# Substitutions in a minibinder against a general stress protein

The target is a general stress protein from bacteria of the order Xanthomonadales, and the sequence used here may represent a single domain. The site combines residues from its β-strands with a helical patch and several loops.

Target sequence: MATQQEIAGKLWDALQQDRFVMLGLDGADAAVQPQPMTLLMDGNHSPFWFFTSSETDLARAVSTEQRAIATFTKKGLDLFASMRGTLVVDNDQAVMDRLWSPMVEAWFEGRNDPRITLLRLDVSEAQVWLNEGQLLAGVKLMLGIKPTDQDGQDRDTVDLD

Starting sequence of the 63-residue minibinder: SEIVKIYRKKFKKARDTFDGIIKGIDDDDSLSNKEKRAAKNAARIEQMEVFKVIWDAFEEALQ

Predicted complex (target, then binder):
């Protein structure tokens, strides 16, 4: 219990600092292959958010909920992760307002760009590899976060869908 | 802001460069589908590393 929660905390902290993930659809064809995306956190927990353009193949594919995978390599190569869950367009204005920043603005033609699209990733499981000294150790996390349980409280995990 | 406009251009240039690399891989008839996937994956990983460098410089410029 403590090891799994500690490793999840390390993953969330790393994502807060180093934000870029390779995001793609699980089992998708070449047209929706993993690509660099900036992961944004509204809190220190799933769900995670991505700003993108409505004109991208990814945004069009996830107008309905899809299985997705996001992979992460921390700067310094001391943490790697693979996160699986569901990805969908969710243009929640309150979330948009909280997450908007000059860093996000650099991807668009300003706050009023009509193509701005917010994707929500609800992570159900993750695999985390830690480089602790000379040995890379892998740990699988099962994250018990469902869309209806988005209050950010820690929970025992069995299934996060 | 002028800093945001500068870094918007830097991200676009990097994205366009790697999109060109991806298209070149897709168009290379000497590669099998498996070889194309491996080459594109490697290019996307390199793209991510380039993006991280630009992003860090952008954060520094905004301080």

Every structure and binding effect described here is computed rather than measured. Each candidate is made from the running best, initially the starting design, and its substitutions are carried forward only if it ranks higher. Target residues are labelled as such, and all others belong to the binder.

## Along the second helix

The first candidate is p.Lys40Arg/p.Glu59Leu. The starting design cannot be placed reliably on the target, so neither original residue has known partners. As far as binding the target goes, the pair is predicted to be detrimental. The placement remains uncertain, and no contacts explain the result. Chemically, the first substitution preserves a positive charge, while the second removes a negative one.

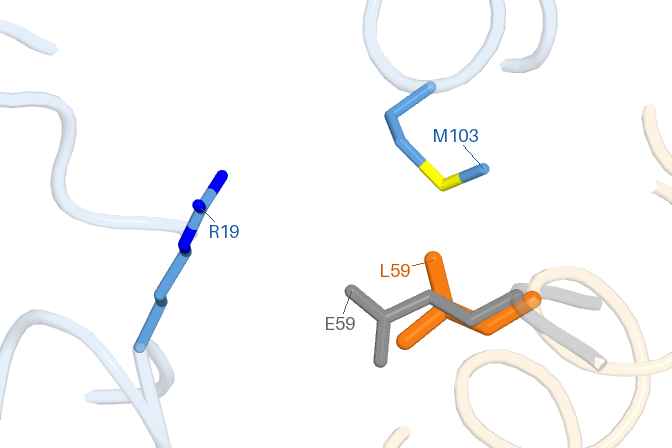
The p.Glu59Leu substitution, with the old side chain in gray, the new one in orange, and target Arg19 and Met103 in blue. Each close-up shows one of several predicted models, with close polar atoms joined by dashes; the discussion ignores those that don't recur across predictions.

Next, p.Phe51Tyr adds a hydroxyl to a ring whose partners are likewise undefined. This variant gains predicted affinity and becomes the running best. The binder now adopts a well-defined position, with Tyr51 against target Phe20, Pro36 and Trp107. A ring with a polar tip may suit this patch better than a purely hydrophobic one, although no hydrogen bond from the hydroxyl is evident.

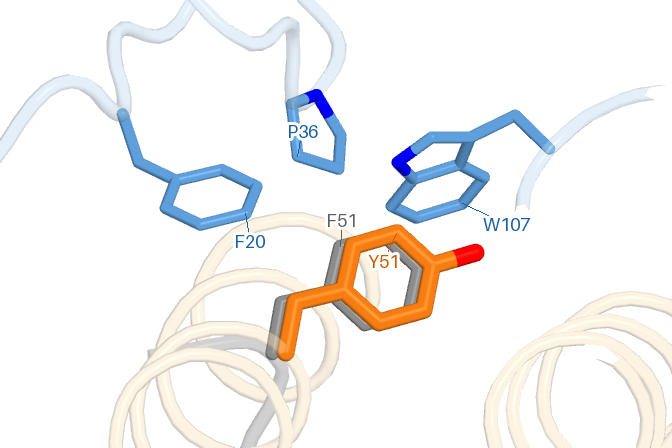
The p.Phe51Tyr substitution beside target Phe20, Pro36 and Trp107.

Consider p.Glu59Ile. In the running best, Glu59 forms a salt bridge with target Arg19 and lies against target Met103. The substitution sharply lowers the computed affinity, and the binder no longer docks convincingly. Isoleucine offers hydrophobic surface but cannot complement an arginine, so the lost charge is a likely cause, as it may have been with leucine.

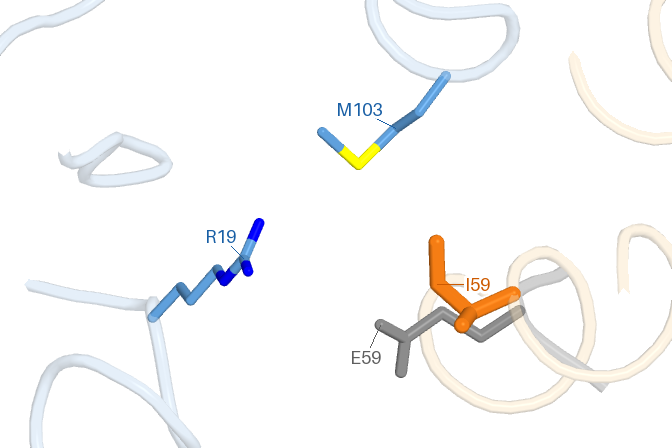
The p.Glu59Ile substitution with target Arg19 and Met103.

The candidate p.Met48Tyr/p.Trp55Leu changes two hydrophobic residues. Met48 contacts target Phe20, Val21, Met22 and Pro36, while Trp55 contacts target Arg19, Phe20, Thr38 and Met103. For modelled binding, the pair is highly detrimental, and no dependable complex emerges. A rigid ring may not fit where flexible methionine does, but the loss of tryptophan could also contribute.

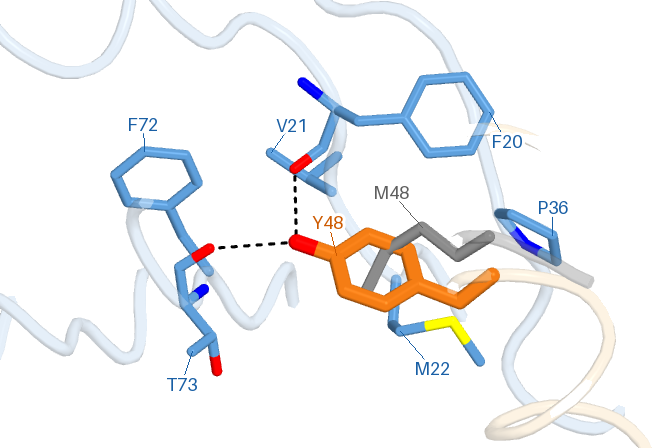
The p.Met48Tyr substitution among target Phe20, Val21, Met22 and Pro36.

With p.Glu59Asp, the side chain that reaches target Arg19 and Met103 is shortened by one methylene group. The variant roughly keeps its predicted affinity, and Glu59 stays. Aspartate makes no salt bridge and only grazes target Met103. Set beside the isoleucine result, this suggests that an acidic or polar character matters more here than the particular ion pair.

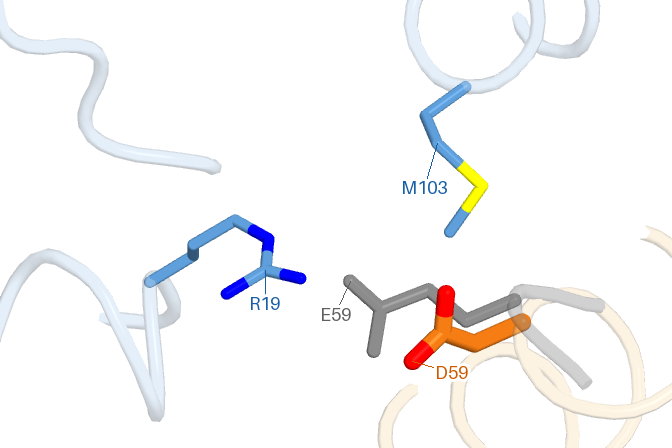
The p.Glu59Asp substitution with target Arg19 and Met103.

## Facing the strands and the helical patch

Consider p.Arg15Gly/p.Lys52Met. Arg15, in the first helix, makes marginal contact with target Trp107. Lys52 rests on target Phe20 and donates a hydrogen bond to the backbone of target Thr73. Relative to the running best, the expected affinity is lowered. Met52 touches target Phe20 and Lys75 but cannot donate that bond, and Met48 loses contact with target Val21. Glycine may also destabilize the first helix, so either substitution could be responsible.

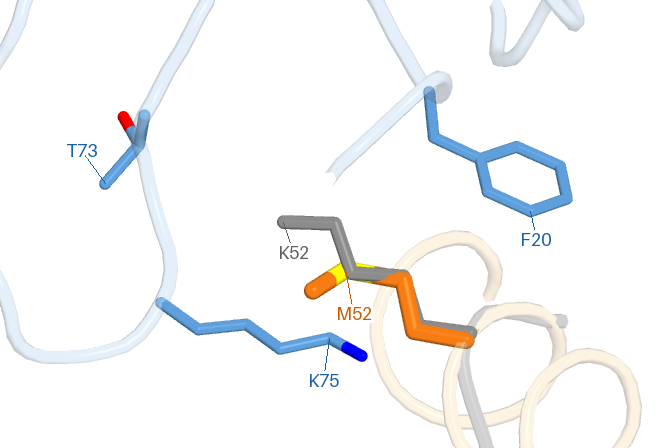
The p.Lys52Met substitution near target Phe20, Thr73 and Lys75.

In p.Trp55Thr/p.Phe58Met, two aromatic residues give way to smaller ones. Trp55 spans target Arg19, Phe20, Thr38 and Met103, and Phe58 covers target Pro102, Met103 and Ala106. The pair is beneficial for predicted binding, and both substitutions join Tyr51 in the running best.

Thr55 retains target Phe20 and Met103, while Met58 keeps the partners of the phenylalanine. In the first helix, Arg8 now meets target Glu109 and Phe11 meets target Met103. Meanwhile Met48, Tyr51 and Leu62 lose contact with target Val21, Trp107 and Met103, respectively. Reduced bulk may let the first helix settle closer, although neither substitution can be credited alone.

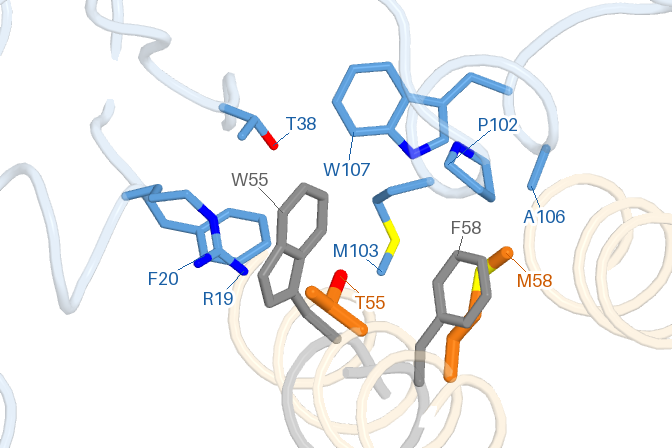
The p.Trp55Thr/p.Phe58Met substitutions with target Arg19, Phe20, Thr38, Pro102, Met103 and Ala106.

The candidate p.Met48Leu/p.Glu60Ala alters Met48, now against target Phe20, Met22 and Pro36, and Glu60, which has no consistent partner. This variant loses computed affinity. Leu48 touches the same residues and Tyr51 regains target Trp107, but Val4 separates from target Ala106 and Phe11 from target Met103. Branched leucine perhaps shifts the binder, though an indirect effect of Ala60 cannot be excluded.

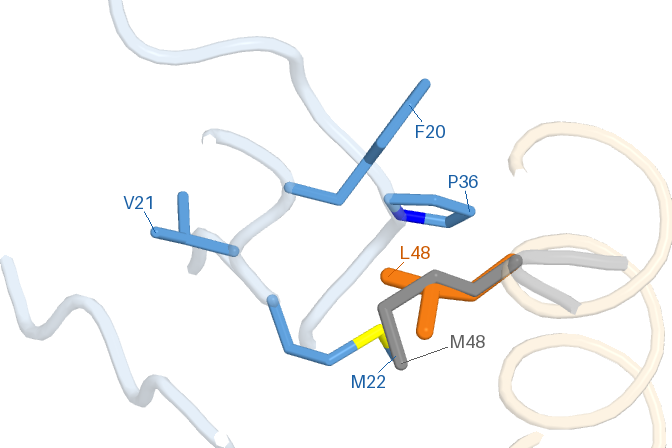
The p.Met48Leu substitution beside target Phe20, Val21, Met22 and Pro36.

Now take p.Met48Tyr/p.Thr55Phe, which replaces the same methionine along with the threonine lying against target Phe20 and Met103. Predicted affinity falls far below that of the running best, and the binder's position becomes uncertain. Both side chains grow, making crowding plausible. Tyr48 has now appeared in two strongly unfavorable candidates, although never alone.

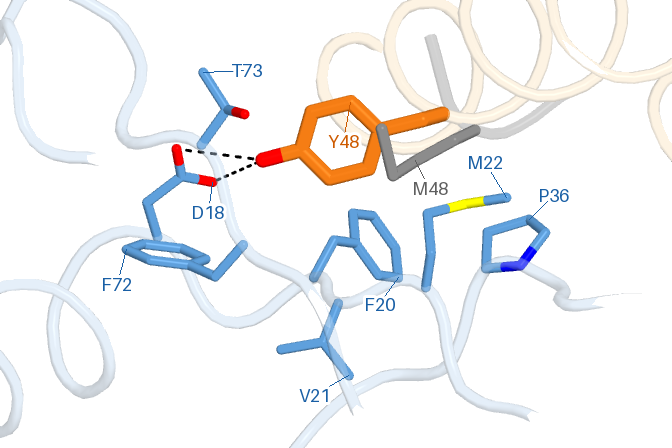
The p.Met48Tyr substitution with target Phe20, Val21, Met22, Pro36, Phe72 and Thr73.

The pair p.Phe11Val/p.Ile45Glu involves both helices. Phe11 sits against target Met103, Ala106 and Trp107, whereas Ile45 only brushes target Met22. As far as modelled binding goes, the pair is severely detrimental, leaving no reliable docking arrangement. Valine is probably too short to replace the ring, and glutamate brings a charge toward a hydrophobic residue. Either could account for the loss.

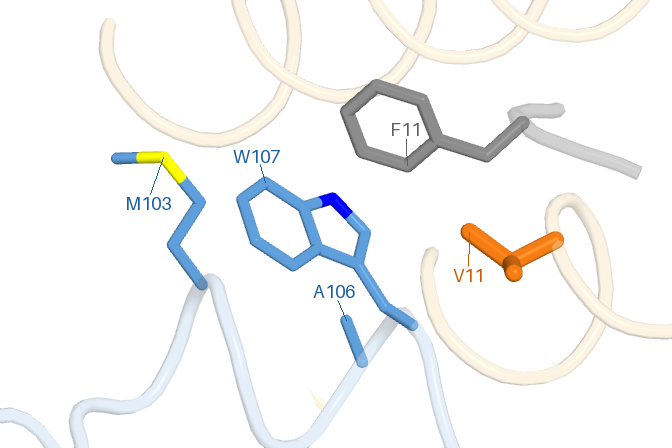
The p.Phe11Val substitution facing target Met103, Ala106 and Trp107.

## The flanks of the interface

In p.Asn41Leu/p.Ile45Tyr, both original residues make only glancing contact with target Met22. The variant gains predicted affinity, and both substitutions enter the running best. Leu41 lies against target Pro34 and Tyr45 against target Met22. Elsewhere, Arg37 gains a backbone hydrogen bond with target Gln33, and Tyr51 and Leu62 recover target Trp107 and Met103, respectively. Val4 loses target Ala106, and Phe11 loses target Met103. Better coverage of the nonpolar proline and methionine probably outweighs these losses, though the share of each substitution is unknown.

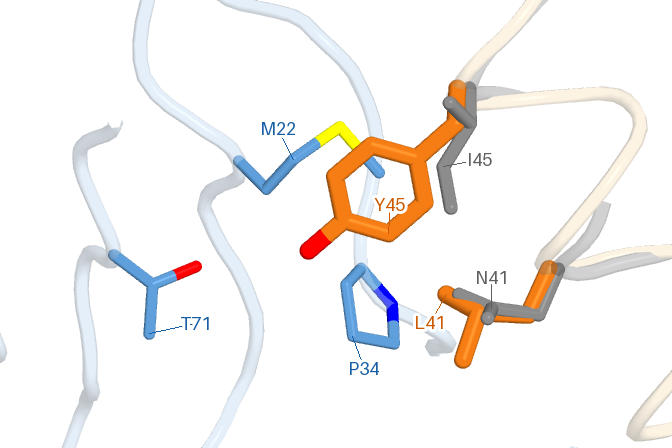
The p.Asn41Leu/p.Ile45Tyr substitutions near target Met22, Pro34 and Thr71.

Consider p.Val4Ala/p.Arg37Leu. Val4 contacts target Pro102 and Glu105, while Arg37 lies against target Gln33 and shares the backbone hydrogen bond with it. Relative to the running best, computed affinity is lowered. Both new residues keep their neighbors, but that hydrogen bond disappears, as does a salt bridge from Arg8 to target Glu105. A new backbone hydrogen bond between Ser1 and target Glu105 apparently does not compensate.

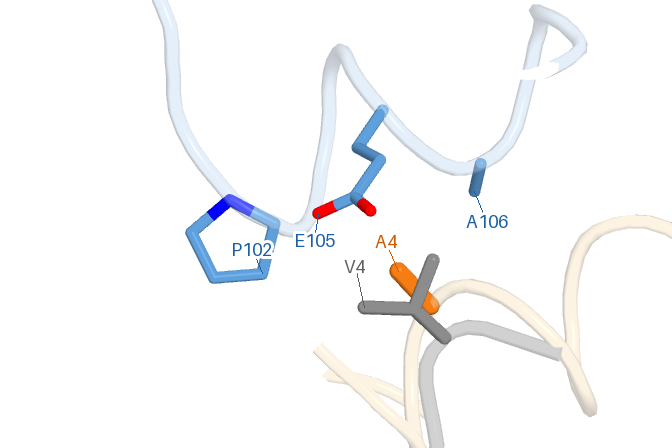
The p.Val4Ala substitution beside target Pro102, Glu105 and Ala106.

The substitution p.Arg8Trp replaces the arginine that pairs with target Glu105. Arg8 also contacts target Ala106, Phe108 and Glu109, and donates a hydrogen bond to the backbone of target Phe108. For predicted binding, the change is highly detrimental, and the complex loses its defined arrangement. Tryptophan is large but rigid and uncharged, so it probably cannot reproduce the polar interactions of the guanidinium group.

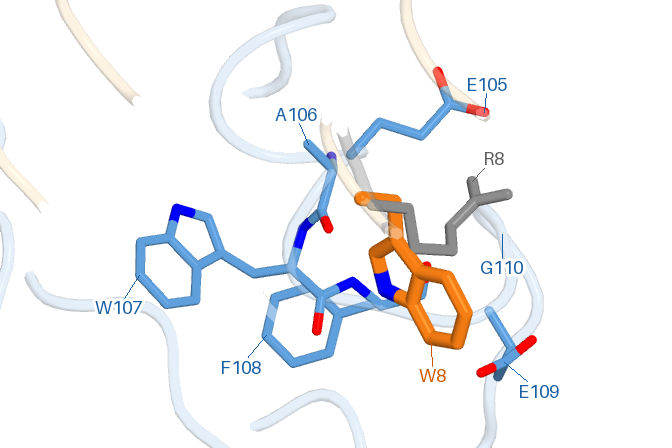
The p.Arg8Trp substitution, overlaid on the earlier design's pose, with target Glu105, Ala106, Phe108 and Glu109.

## The aromatic center and its surroundings

The candidate p.Arg37Glu/p.Tyr51Arg reverses the charge beside target Gln33 and removes the ring touching target Phe20, Pro36 and Trp107. It approximately keeps its expected affinity and is not carried forward. Glu37 forms a hydrogen bond with target Gln33, while Arg51 forms one with target Thr38 and lies against target Trp107. Val4 regains target Ala106, and target Met103 exchanges its contact with Leu62 for one with Phe11. The new interactions may offset the lost packing.

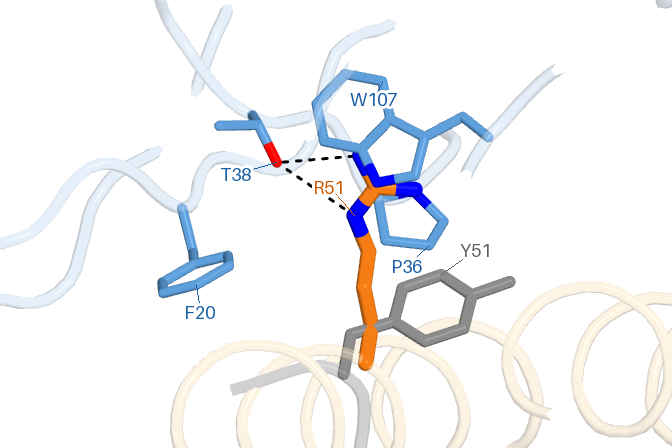
The p.Tyr51Arg substitution among target Phe20, Pro36, Thr38 and Trp107.

Take p.Tyr45Phe/p.Tyr51Trp, which removes the hydroxyl from the ring on target Met22 and enlarges the ring on target Phe20, Pro36 and Trp107. Predicted affinity is neither appreciably raised nor lowered, so both tyrosines stay. Phe45 still covers target Met22, and Trp51 keeps both aromatic partners but loses target Pro36. The contacts of Val4, Phe11 and Leu62 shift as in the preceding candidate. Both positions seem to accept an alternative ring.

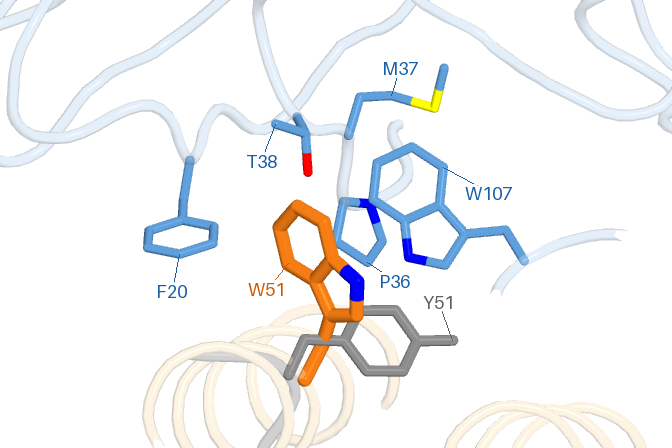
The p.Tyr51Trp substitution with target Phe20, Pro36, Met37, Thr38 and Trp107.

In p.Arg8Ser/p.Tyr45Phe, the same change beside target Met22 accompanies a shortening of the residue that reaches target Glu105 and the backbone of target Phe108. The pair is strongly detrimental to computed binding, and the binder cannot be placed with confidence. Because Phe45 was tolerated in the preceding candidate, the likelier cause is serine, which lacks both the reach and the charge of arginine.

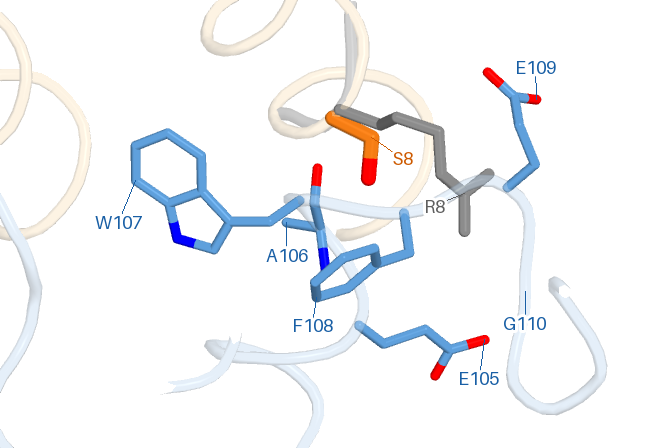
The p.Arg8Ser substitution, overlaid on the earlier design's pose, with target Glu105, Ala106, Phe108 and Glu109.

The candidate p.Arg37Trp/p.Met48Val changes the partner of target Gln33 and the methionine on target Phe20, Met22 and Pro36. It loses a great deal of predicted affinity. Trp37 preserves the interactions with target Gln33 and adds target Pro34. Arg44 also gains target Met22, and Lys52 bonds to the backbone of target Thr73. Val48, however, no longer reaches target Phe20. That gap is a plausible cause, although Trp37 is not tested separately. Added contacts evidently do not guarantee a better prediction.

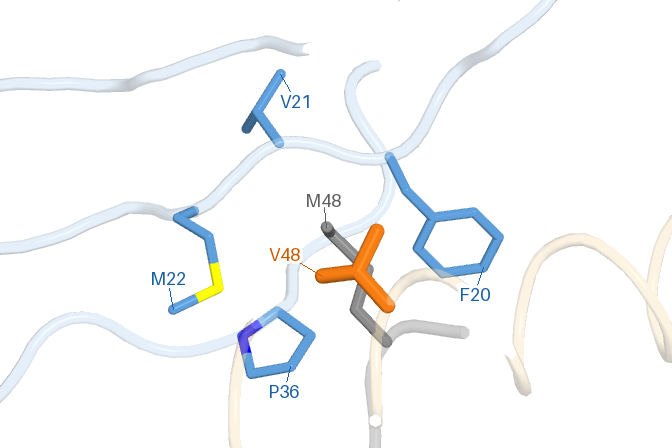
The p.Met48Val substitution beside target Phe20, Val21, Met22 and Pro36.

Consider p.Tyr51Trp alone, again replacing the ring against target Phe20, Pro36 and Trp107. Relative to the running best, modelled affinity is essentially unchanged, and Tyr51 stays. Trp51 gives up target Pro36, Arg37 its hydrogen bond with target Gln33, and Leu62 its contact with target Met103. In return, Val4 reaches target Ala106 and Phe11 reaches target Met103, which may balance the losses.

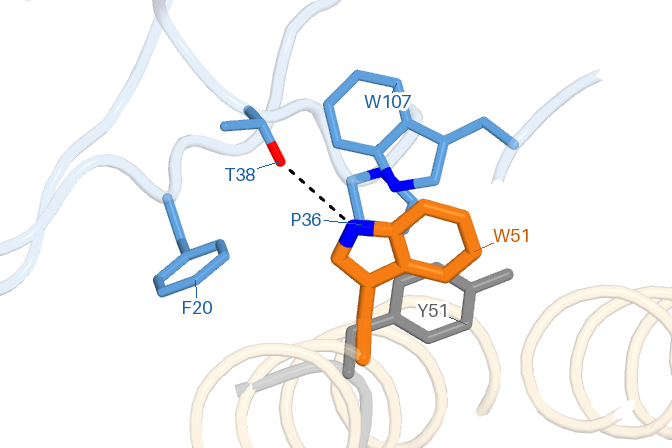
The p.Tyr51Trp substitution near target Phe20, Pro36, Thr38 and Trp107.

## The whole interface

The best design overall is p.Asn41Leu/p.Ile45Tyr/p.Phe51Tyr/p.Trp55Thr/p.Phe58Met. It ranks far above the starting design in predicted binding, and its interface is modelled with confidence.

Final sequence: SEIVKIYRKKFKKARDTFDGIIKGIDDDDSLSNKEKRAAKLAARYEQMEVYKVITDAMEEALQ

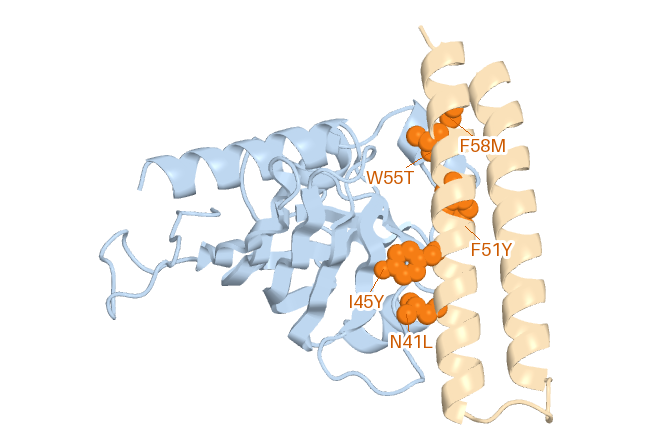
The final complex, with the target in pale blue, the binder in pale orange, and the side chains that differ from the start as orange spheres.

The predictions favor a largely hydrophobic center. Flexible, unbranched Met48 fits against target Phe20, Met22 and Pro36. Position 51 favors a large side chain with a polar group: tyrosine improves on phenylalanine, and tryptophan serves about as well as tyrosine. Phe11 covers target Ala106 and Trp107. Thr55 and Met58 are favored together around target Met103, and Leu41 and Tyr45 together extend the packing over target Pro34 and Met22.

Around this center, the predictions favor complementary charges, with arginine at position 8 facing target Glu105 and an acidic residue at position 59 near target Arg19. Asp56 also pairs with target Lys75, although its importance is untested. They disfavor replacing Arg8 or making position 59 hydrophobic. On the less certain evidence of paired substitutions, they also argue against a ring or branched chain at position 48, a small residue at position 11, an acid at position 45 and a bulky aromatic residue at position 55.